# Editing a nanobody against dTTP/UTP pyrophosphatase

The target was the dTTP/UTP pyrophosphatase of Alkaliphilus metalliredigens.

Target sequence: MERLILASNSPRRKEILQNLHVKFDIIVSDVDEVFNEKDHPAKIVETLAYLKAEDVANRIDRDAIIIGADTIVVKNGIIGKPKNKQDARDILRTLSGDVHEVITGIVVLDTSSGYTVIDHVVTEVYMKKITDEEIERYIATGEPMDKAGAYGIQGRAAVFVEKIVGDYYNVVGLPICKLGEVLHKHFHINLL

Starting nanobody, numbered sequentially rather than by an antibody scheme: QVQLVESGGGLVQPGGSLRLSCAASGRSFSRYTMNWVRQPPGKGLEWVSGITNNGDLSTYADSVEGRFTIIRDNDKKMVYLQMTSLKTEDTAVYYCARTKFLRSPVDYEGQGTQVTVSS

Co-folded model of the target and the binder:
């Protein structure tokens, strides 16, 4: 049983930590993602990240450091996962040729003391003008359907992203630079 | 070892405002989540609001959202509940309570302070 627990079922977050050769366990949270849509997006992701980490903390009976995370895409409101292929098309047209934000909330909490650090990271993503033909080919891959904003930067949508301002790993789903700083400063854990 | 003492209750008219205070004693106040819970006349306890150890996250019951604000001051070991737009339904004994996390069992609570909202 490892000291670090990732409270997430995200393959992308798992991969980021695995690539650093960090030893950790995964325990998936089972919480309703309920939030006040009037709240600022940063508060929303911080709240959801906290609820995920808290759920895992309340279910285990050992000392551990739990990492929770939640990621949203924001452009004139929060953009979730597409409901169907037409929604995916509409989302991609909205993002095309413009800038949007990806915001990840992170929570690190200590089950032994209750000590908790909550933070968020924002990255701006600039998309090229995407043609209708490109949108149709991308949707045909199936990649959009399980991703907020109908795209994943690590996959085939890499050809749509002109630049980012901020942390790339935040767009993937885990802002590893900020997480490493929190773990070091507040929990005396070194990722590297 | 840990004591929580509420104050600031009283009689107030509907639409009025009131600020409750909770003074904490003991070690490690800044490690714990603090909550307000209330007990209306003839009813059980209901959770009102919670605030994480550093104050980064505050949560509220639907019935008080937008009207109440929870605040903590870790240097003074104080928790406050700023109540506005009070309704007769807010009449209750209000308790300050400590938990490890927002949705954890209460491990310490105070003696309570009475709030009465009546015309």
């Amino acid at each position: 049983m490892e000291r670090l627990i990732l409270a997430s079922n995200s393959p992308r977050r798992k991969e980021i930590l695995q690539n650093l050769h960090v030893k950790f366990d995964i325990i998936v949270s089972d919480v309703d993602e309920v939030f006040n849509e009037k709240d600022h997006p940063a508060k929303i992701v911080e709240t959801l990240a906290y609820l995920k980490a808290e759920d895992v903390a309340n279910r285990i009976d050992r000392d551990a450091i739990i990492i929770g995370a939640d990621t949203i895409v924001v452009k004139n409101g929060i953009i979730g996962k597409p409901k169907n292929k037409q929604d995916a098309r509409d989302i991609l047209r909205t993002l095309s040729g413009d800038v949007h934000e990806v915001i990840t909330g992170i929570v690190v909490l200590d089950t032994s003391s209750g000590y908790t650090v909550i933070d968020h990271v924002v990255t701006e993503v600039y998309m090229k003008k995407i043609t209708d033909e490109e949108i149709e080919r991308y949707i045909a891959t199936g990649e959009p359907m399980d991703k907020a904003g109908a795209y994943g930067i690590q996959g085939r949508a890499a050809v749509f992203v002109e630049k980012i301002v901020g942390d790339y790993y935040n767009v993937v789903g885990l802002p590893i630079c900020k997480l490493g700083e929190v773990l070091h400063k507040h929990f005396h854990i070194n990722l590297l | 070892q840990v004591q929580l003492v509420e104050s600031g209750g009283g009689l107030v008219q509907p639409g009025g405002s009131l600020r409750l205070s909770c003074a904490a004693s003991g070690r490690s106040f800044s490690r714990y989540t603090m909550n307000w819970v209330r007990q209306p006349p003839g009813k059980g306890l209901e959770w009102v609001s919670g605030i994480t150890n550093n104050g980064d996250l505050s949560t509220y019951a639907d019935s008080v959202e937008g009207r109440f604000t929870i605040i903590r001051d870790n240097d003074k070991k104080m928790v406050y509940l700023q109540m506005t737009s009070l309704k007769t339904e807010d009449t209750a004994v209000y308790y300050c309570a400590r938990t490890k996390f927002l949705r954890s069992p209460v491990d310490y609570e105070g003696q309570g302070t009475q709030v009465t909202v009546s015309s």

All structures and effects on binding described here were computed, and none was tested by experiment.

## 1. K100->S

The edit K100->S, in the nanobody's CDR3, gave a far poorer predicted binder than the starting design. K100 had donated a hydrogen bond to the backbone of target T111 and lain against G114, whereas the serine variant could not be placed reliably on the target. Serine was probably too short to stand in for lysine, whose amine can reach backbone carbonyls some distance away. The starting design remained the running best.

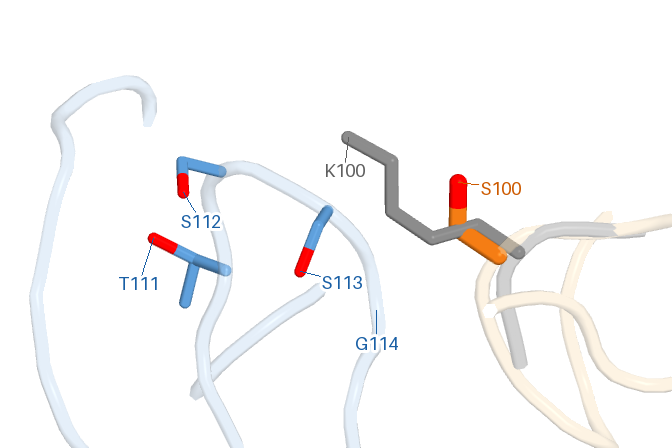
K100->S beside target T111, S112, S113 and G114, with the old side chain in gray, the new one in orange and target residues in blue. In every panel, a dashed line is a polar contact in that particular model; some don't hold up in repeat predictions, and the text doesn't count them.

## 2. N54->G

With N54->G in CDR2, the design came out ahead in the prediction and became the running best. N54 had only grazed target T116, and glycine made no persistent contact. Elsewhere, binder T52 came to rest against target I118, while K100 added a hydrogen bond to the backbone of target S112 and contact with S113. Binder S104 lost its hydrogen bond to target N58. Glycine permits backbone conformations that other residues disfavor, so it may have let the loop settle more comfortably.

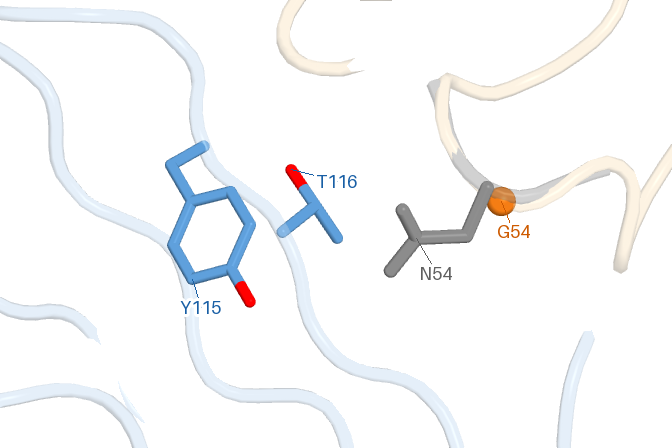
N54->G, shown with target Y115 and T116.

## 3. R31->H

The predicted effect of R31->H, in CDR1, was positive, and the edit joined G54 in the running best. Both side chains lay against target Y115, but with histidine the hydrogen bond from binder S104 to target N58 returned. A compact aromatic ring may have suited the tyrosine better than a long, flexible, charged chain, although the local contacts did not distinguish them.

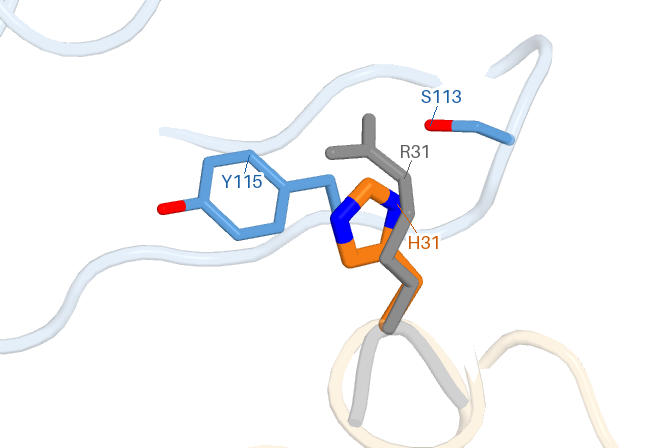
R31->H, with target S113 and Y115.

## 4. N53->H

The CDR2 edit N53->H came out far behind the running best in the prediction and was discarded. N53 had fitted against target T116 and hydrogen-bonded to its backbone; with histidine, no dependable binding arrangement emerged. A backbone partner offers little freedom in distance or angle, and the bulkier ring plausibly could not reproduce the geometry of the small amide.

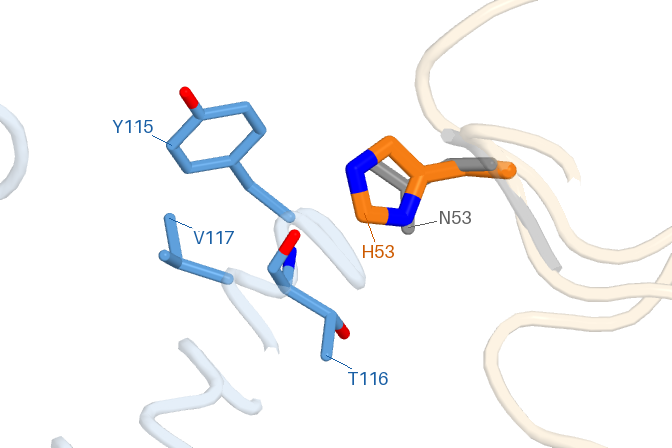
N53->H near target Y115, T116 and V117.

## 5. H31->A

Making H31->A in CDR1 produced a poorer predicted binder, so histidine was kept. Where H31 had rested against target Y115, alanine merely brushed S113, G114 and Y115. The hydrogen bonds from binder N53 to the target T116 backbone and from binder S104 to target N58 also disappeared. This suggested that a substantial side chain against Y115 helped to position the other loops.

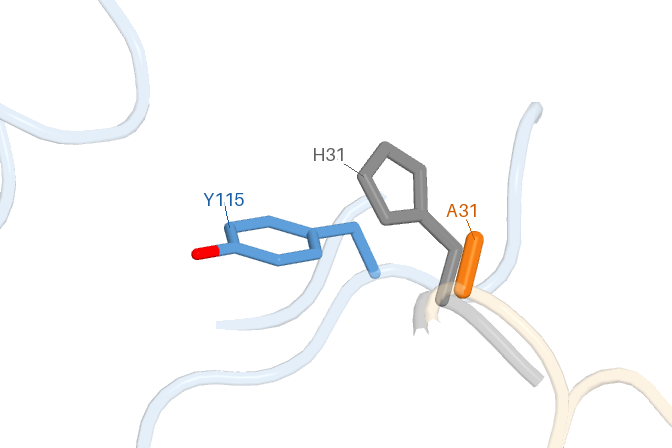
H31->A and target Y115.

## 6. S104->N

The edit S104->N, in CDR3, left predicted binding essentially unchanged and was not carried forward. Asparagine hydrogen-bonded to target N58 as serine had, and binder F101 gained contact with target Y50 without evident benefit. Either small polar side chain appeared adequate here.

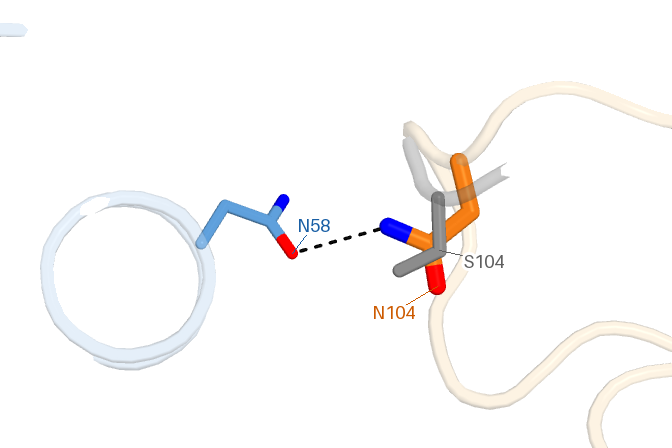
S104->N alongside target N58.

## 7. K100->Q

For K100->Q in CDR3, the predicted effect was strongly negative, and the running best stood. Lysine had hydrogen-bonded to the backbones of target T111 and S112 and lain along S113 and G114. Glutamine retained only the bond to T111. Binder H31 also lost contact with target Y115, N53 its bond to target T116, and R103 its backbone bond to target N58.

New interactions did not compensate: binder E65 hydrogen-bonded to target N36, and binder R103 met target L51 and formed a salt bridge with E54. Together with the serine result, this suggested that the target loop favored both the reach and the positive charge of lysine.

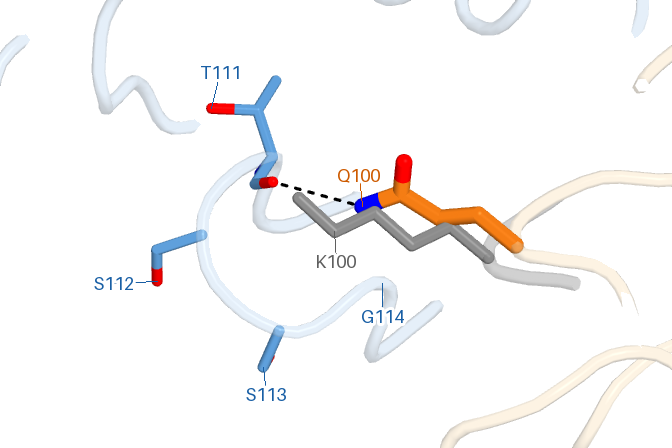
K100->Q, with target T111, S112, S113 and G114.

## 8. S30->D, D56->T, S58->T and R103->H

This trial combined S30->D in CDR1, D56->T and S58->T in CDR2, and R103->H in CDR3. The result was a better predicted binder, and all four edits entered the running best.

Neither serine had made lasting contact, and their replacements were peripheral, with D30 skimming target Y115 and T58 skimming target K43. T56 lay against target I118 as aspartate had, though its methyl group and lack of charge may have suited that hydrophobic neighbor better. H103 preserved arginine's contact with target E54 and its backbone hydrogen bonds to E54 and N58, while adding a side-chain hydrogen bond to E54. Positions 56 and 103 thus offered plausible explanations, but no edit was tested alone and none could be credited individually.

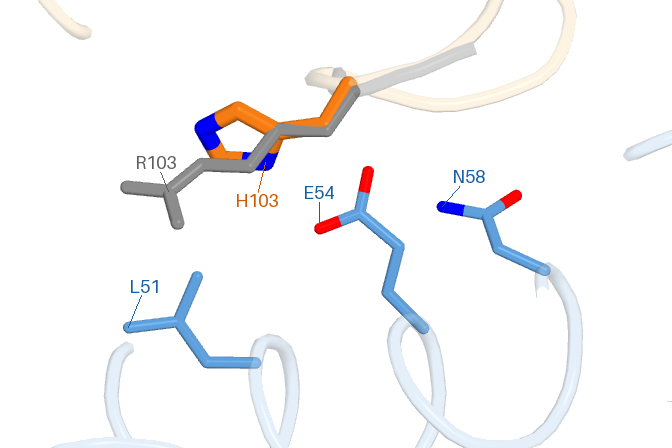
R103->H, shown with target L51, E54 and N58.

## 9. D30->M, T33->M, K100->H and F101->Y

Together, D30->M and T33->M in CDR1 and K100->H and F101->Y in CDR3 came out far behind in the prediction, and none was retained. The variant had no well-defined position on the target, so its contacts could not be interpreted.

Binder D30 and T33 had made only glancing contact with target Y115 and Y50, respectively. By contrast, K100 had engaged the target from T111 to G114, and F101 had nestled among target E54, A57, L109 and G114. The earlier edits at position 100 made the loss of lysine a reasonable suspect. A tyrosine hydroxyl might also have crowded the partly nonpolar site around F101, but the four effects could not be separated.

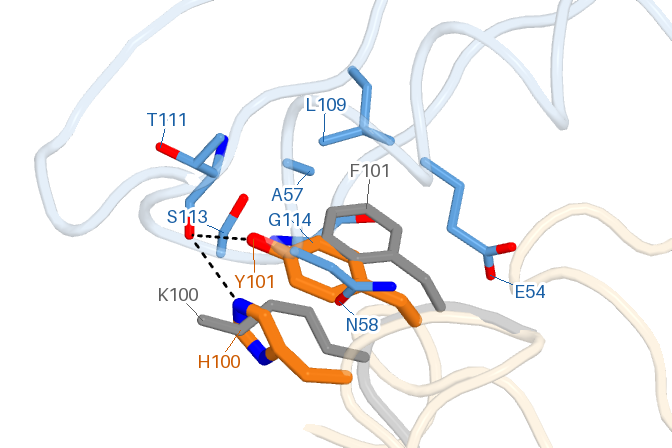
F101->Y and K100->H among target E54, A57, N58, L109, T111, S113 and G114.

## 10. H31->W, L57->M, L102->Y and H103->Y

The edits H31->W, L57->M, L102->Y and H103->Y, spanning all three CDRs, had a strongly negative predicted effect and were dropped. In the running best, H31 met target Y115, and L57 sat between the target helix (E46, T47 and Y50) and strand residue I118. L102 and H103 held the same helix through hydrogen bonds and side-chain contact. After the edits, the model gave no trustworthy complex. Three larger aromatic residues and a more flexible methionine may have disrupted a close fit, though the responsible edit remained unknown.

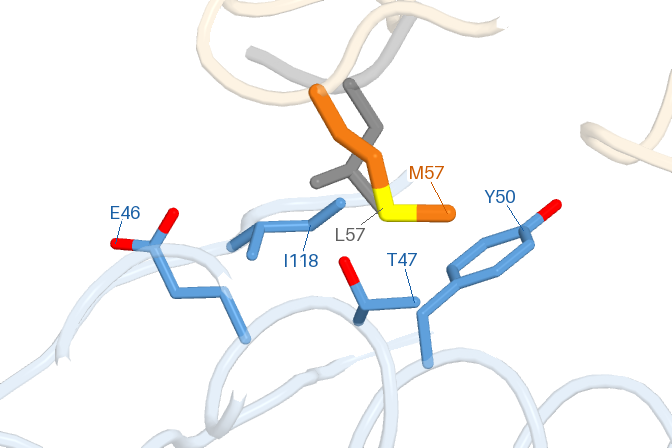
L57->M, with target E46, T47, Y50 and I118.

## 11. V106->I

The predicted effect of V106->I, late in CDR3, was about neutral, and valine stayed. Neither residue made sustained contact with the target, which probably explained the tolerance for an extra carbon. Binder K100 lost its contact with target S113 at no apparent cost.

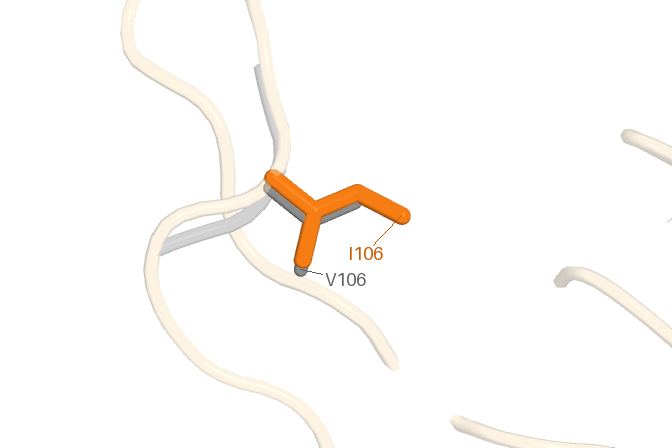
V106->I, with no target residue near enough to be drawn.

## 12. L102->K

With L102->K in CDR3, the nanobody was a far poorer predicted binder, and leucine was kept. The local contacts did not explain this, since both residues lay against target Y50 and made backbone hydrogen bonds to Y50 and E54.

Elsewhere, binder T56 lost contact with target I118, L57 with target E46, and H103 lost its backbone bond to target N58. Hydrogen bonds appeared instead from the T56 backbone to target K43 and from binder E65 to target N36. Placing a charge where leucine had covered an aromatic ring may have shifted the wider interface.

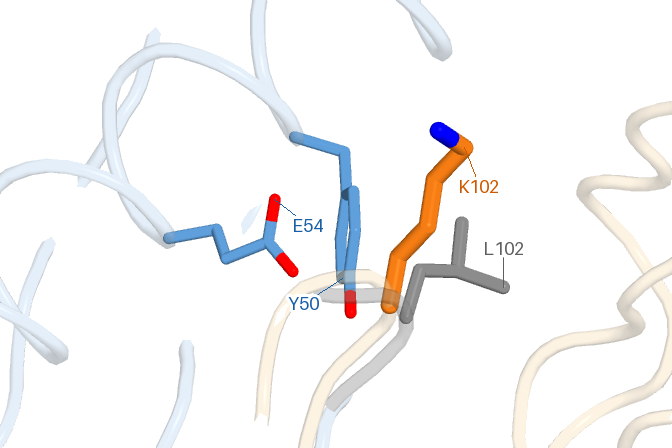
L102->K beside target Y50 and E54.

## 13. N53->Q

The CDR2 edit N53->Q came out behind in the prediction and was not adopted. Glutamine still touched target T116, but exchanged asparagine's bond to that residue's backbone for bonds to its side chain and to the backbone of G114. Binder F101 gained contact with target T111, while K100 lost contact with target S113 and H103 its backbone bond to target N58. The longer amide seemed to fit only with some rearrangement. It was less damaging than histidine, but both results pointed to a preference for asparagine's size and geometry.

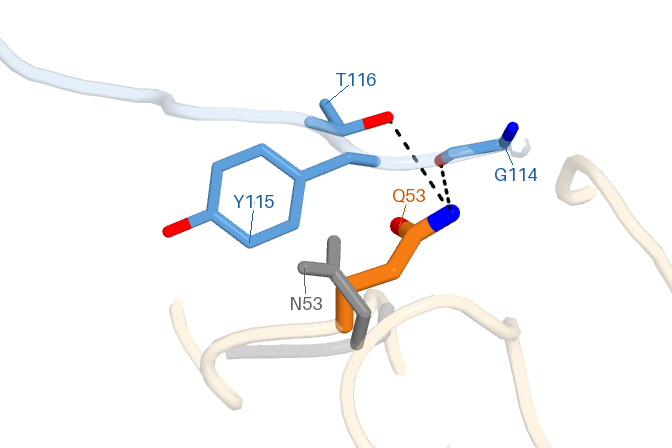
N53->Q near target G114, Y115 and T116.

## 14. H31->R

Restoring the original CDR1 residue through H31->R had a negative predicted effect, leaving the running best unchanged. Arginine still lay against target Y115, and the binder T58 backbone gained a hydrogen bond to target K43. However, binder K100 lost its bond to the target S112 backbone, and H103 its backbone bond to target N58. The preference for histidine seen in trial 3 therefore held in this later sequence.

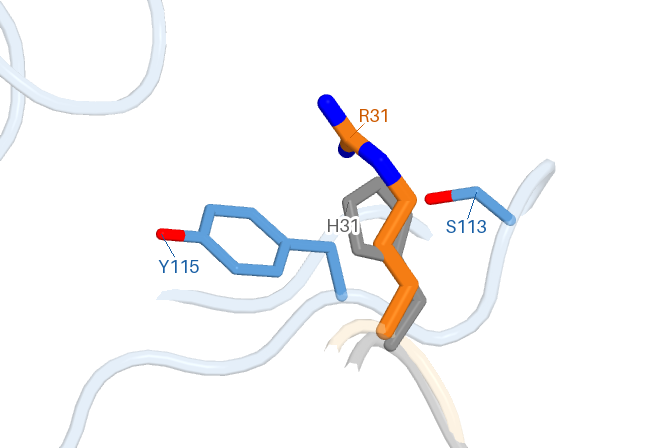
H31->R, with target S113 and Y115.

## The final design and the target's preferences

The best design overall came from trial 8. It carried S30->D, R31->H, N54->G, D56->T, S58->T and R103->H, had a confidently modeled interface, and was a far better predicted binder than the starting nanobody.

Final sequence: QVQLVESGGGLVQPGGSLRLSCAASGRSFDHYTMNWVRQPPGKGLEWVSGITNGGTLTTYADSVEGRFTIIRDNDKKMVYLQMTSLKTEDTAVYYCARTKFLHSPVDYEGQGTQVTVSS

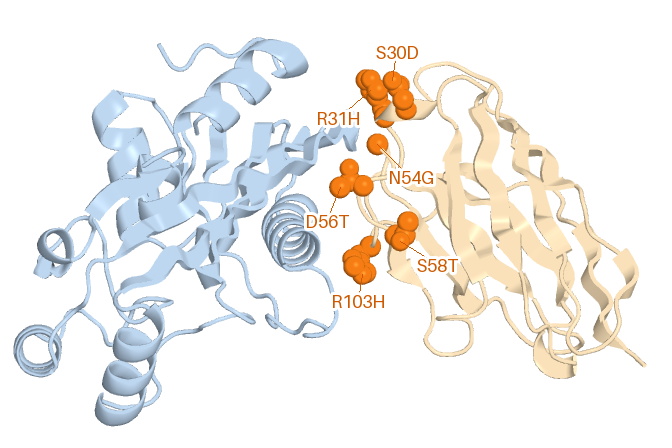
The final complex, with the target in pale blue, the nanobody in pale orange and side chains that differ from the start as orange spheres.

The predictions favored a binder that spanned the target's helix from E46 to N58 and the neighboring strands and loop from L109 to I118. Along the latter, they favored polar side chains matched to the target backbone: lysine at binder position 100 for T111 and S112, and asparagine at 53 for T116. Histidine at 31 was preferred over alanine or arginine against target Y115, and glycine over asparagine at 54.

Toward the helix, the favored design used hydrophobic L57, F101 and L102, with T52 and T56 against target I118 nearby. The backbones of binder residues 102 and 103 supplied hydrogen bonds to target Y50, E54 and N58. Support for T56 and H103 came only from combined edits, and L57 and F101 were never changed alone. Positions 104 and 106 tolerated conservative replacements.

The predictions argued against replacing K100, enlarging N53, putting lysine at 102, or adding bulk at several contact positions at once. New hydrogen bonds at the edge of the site did not make up for disturbing its central contacts.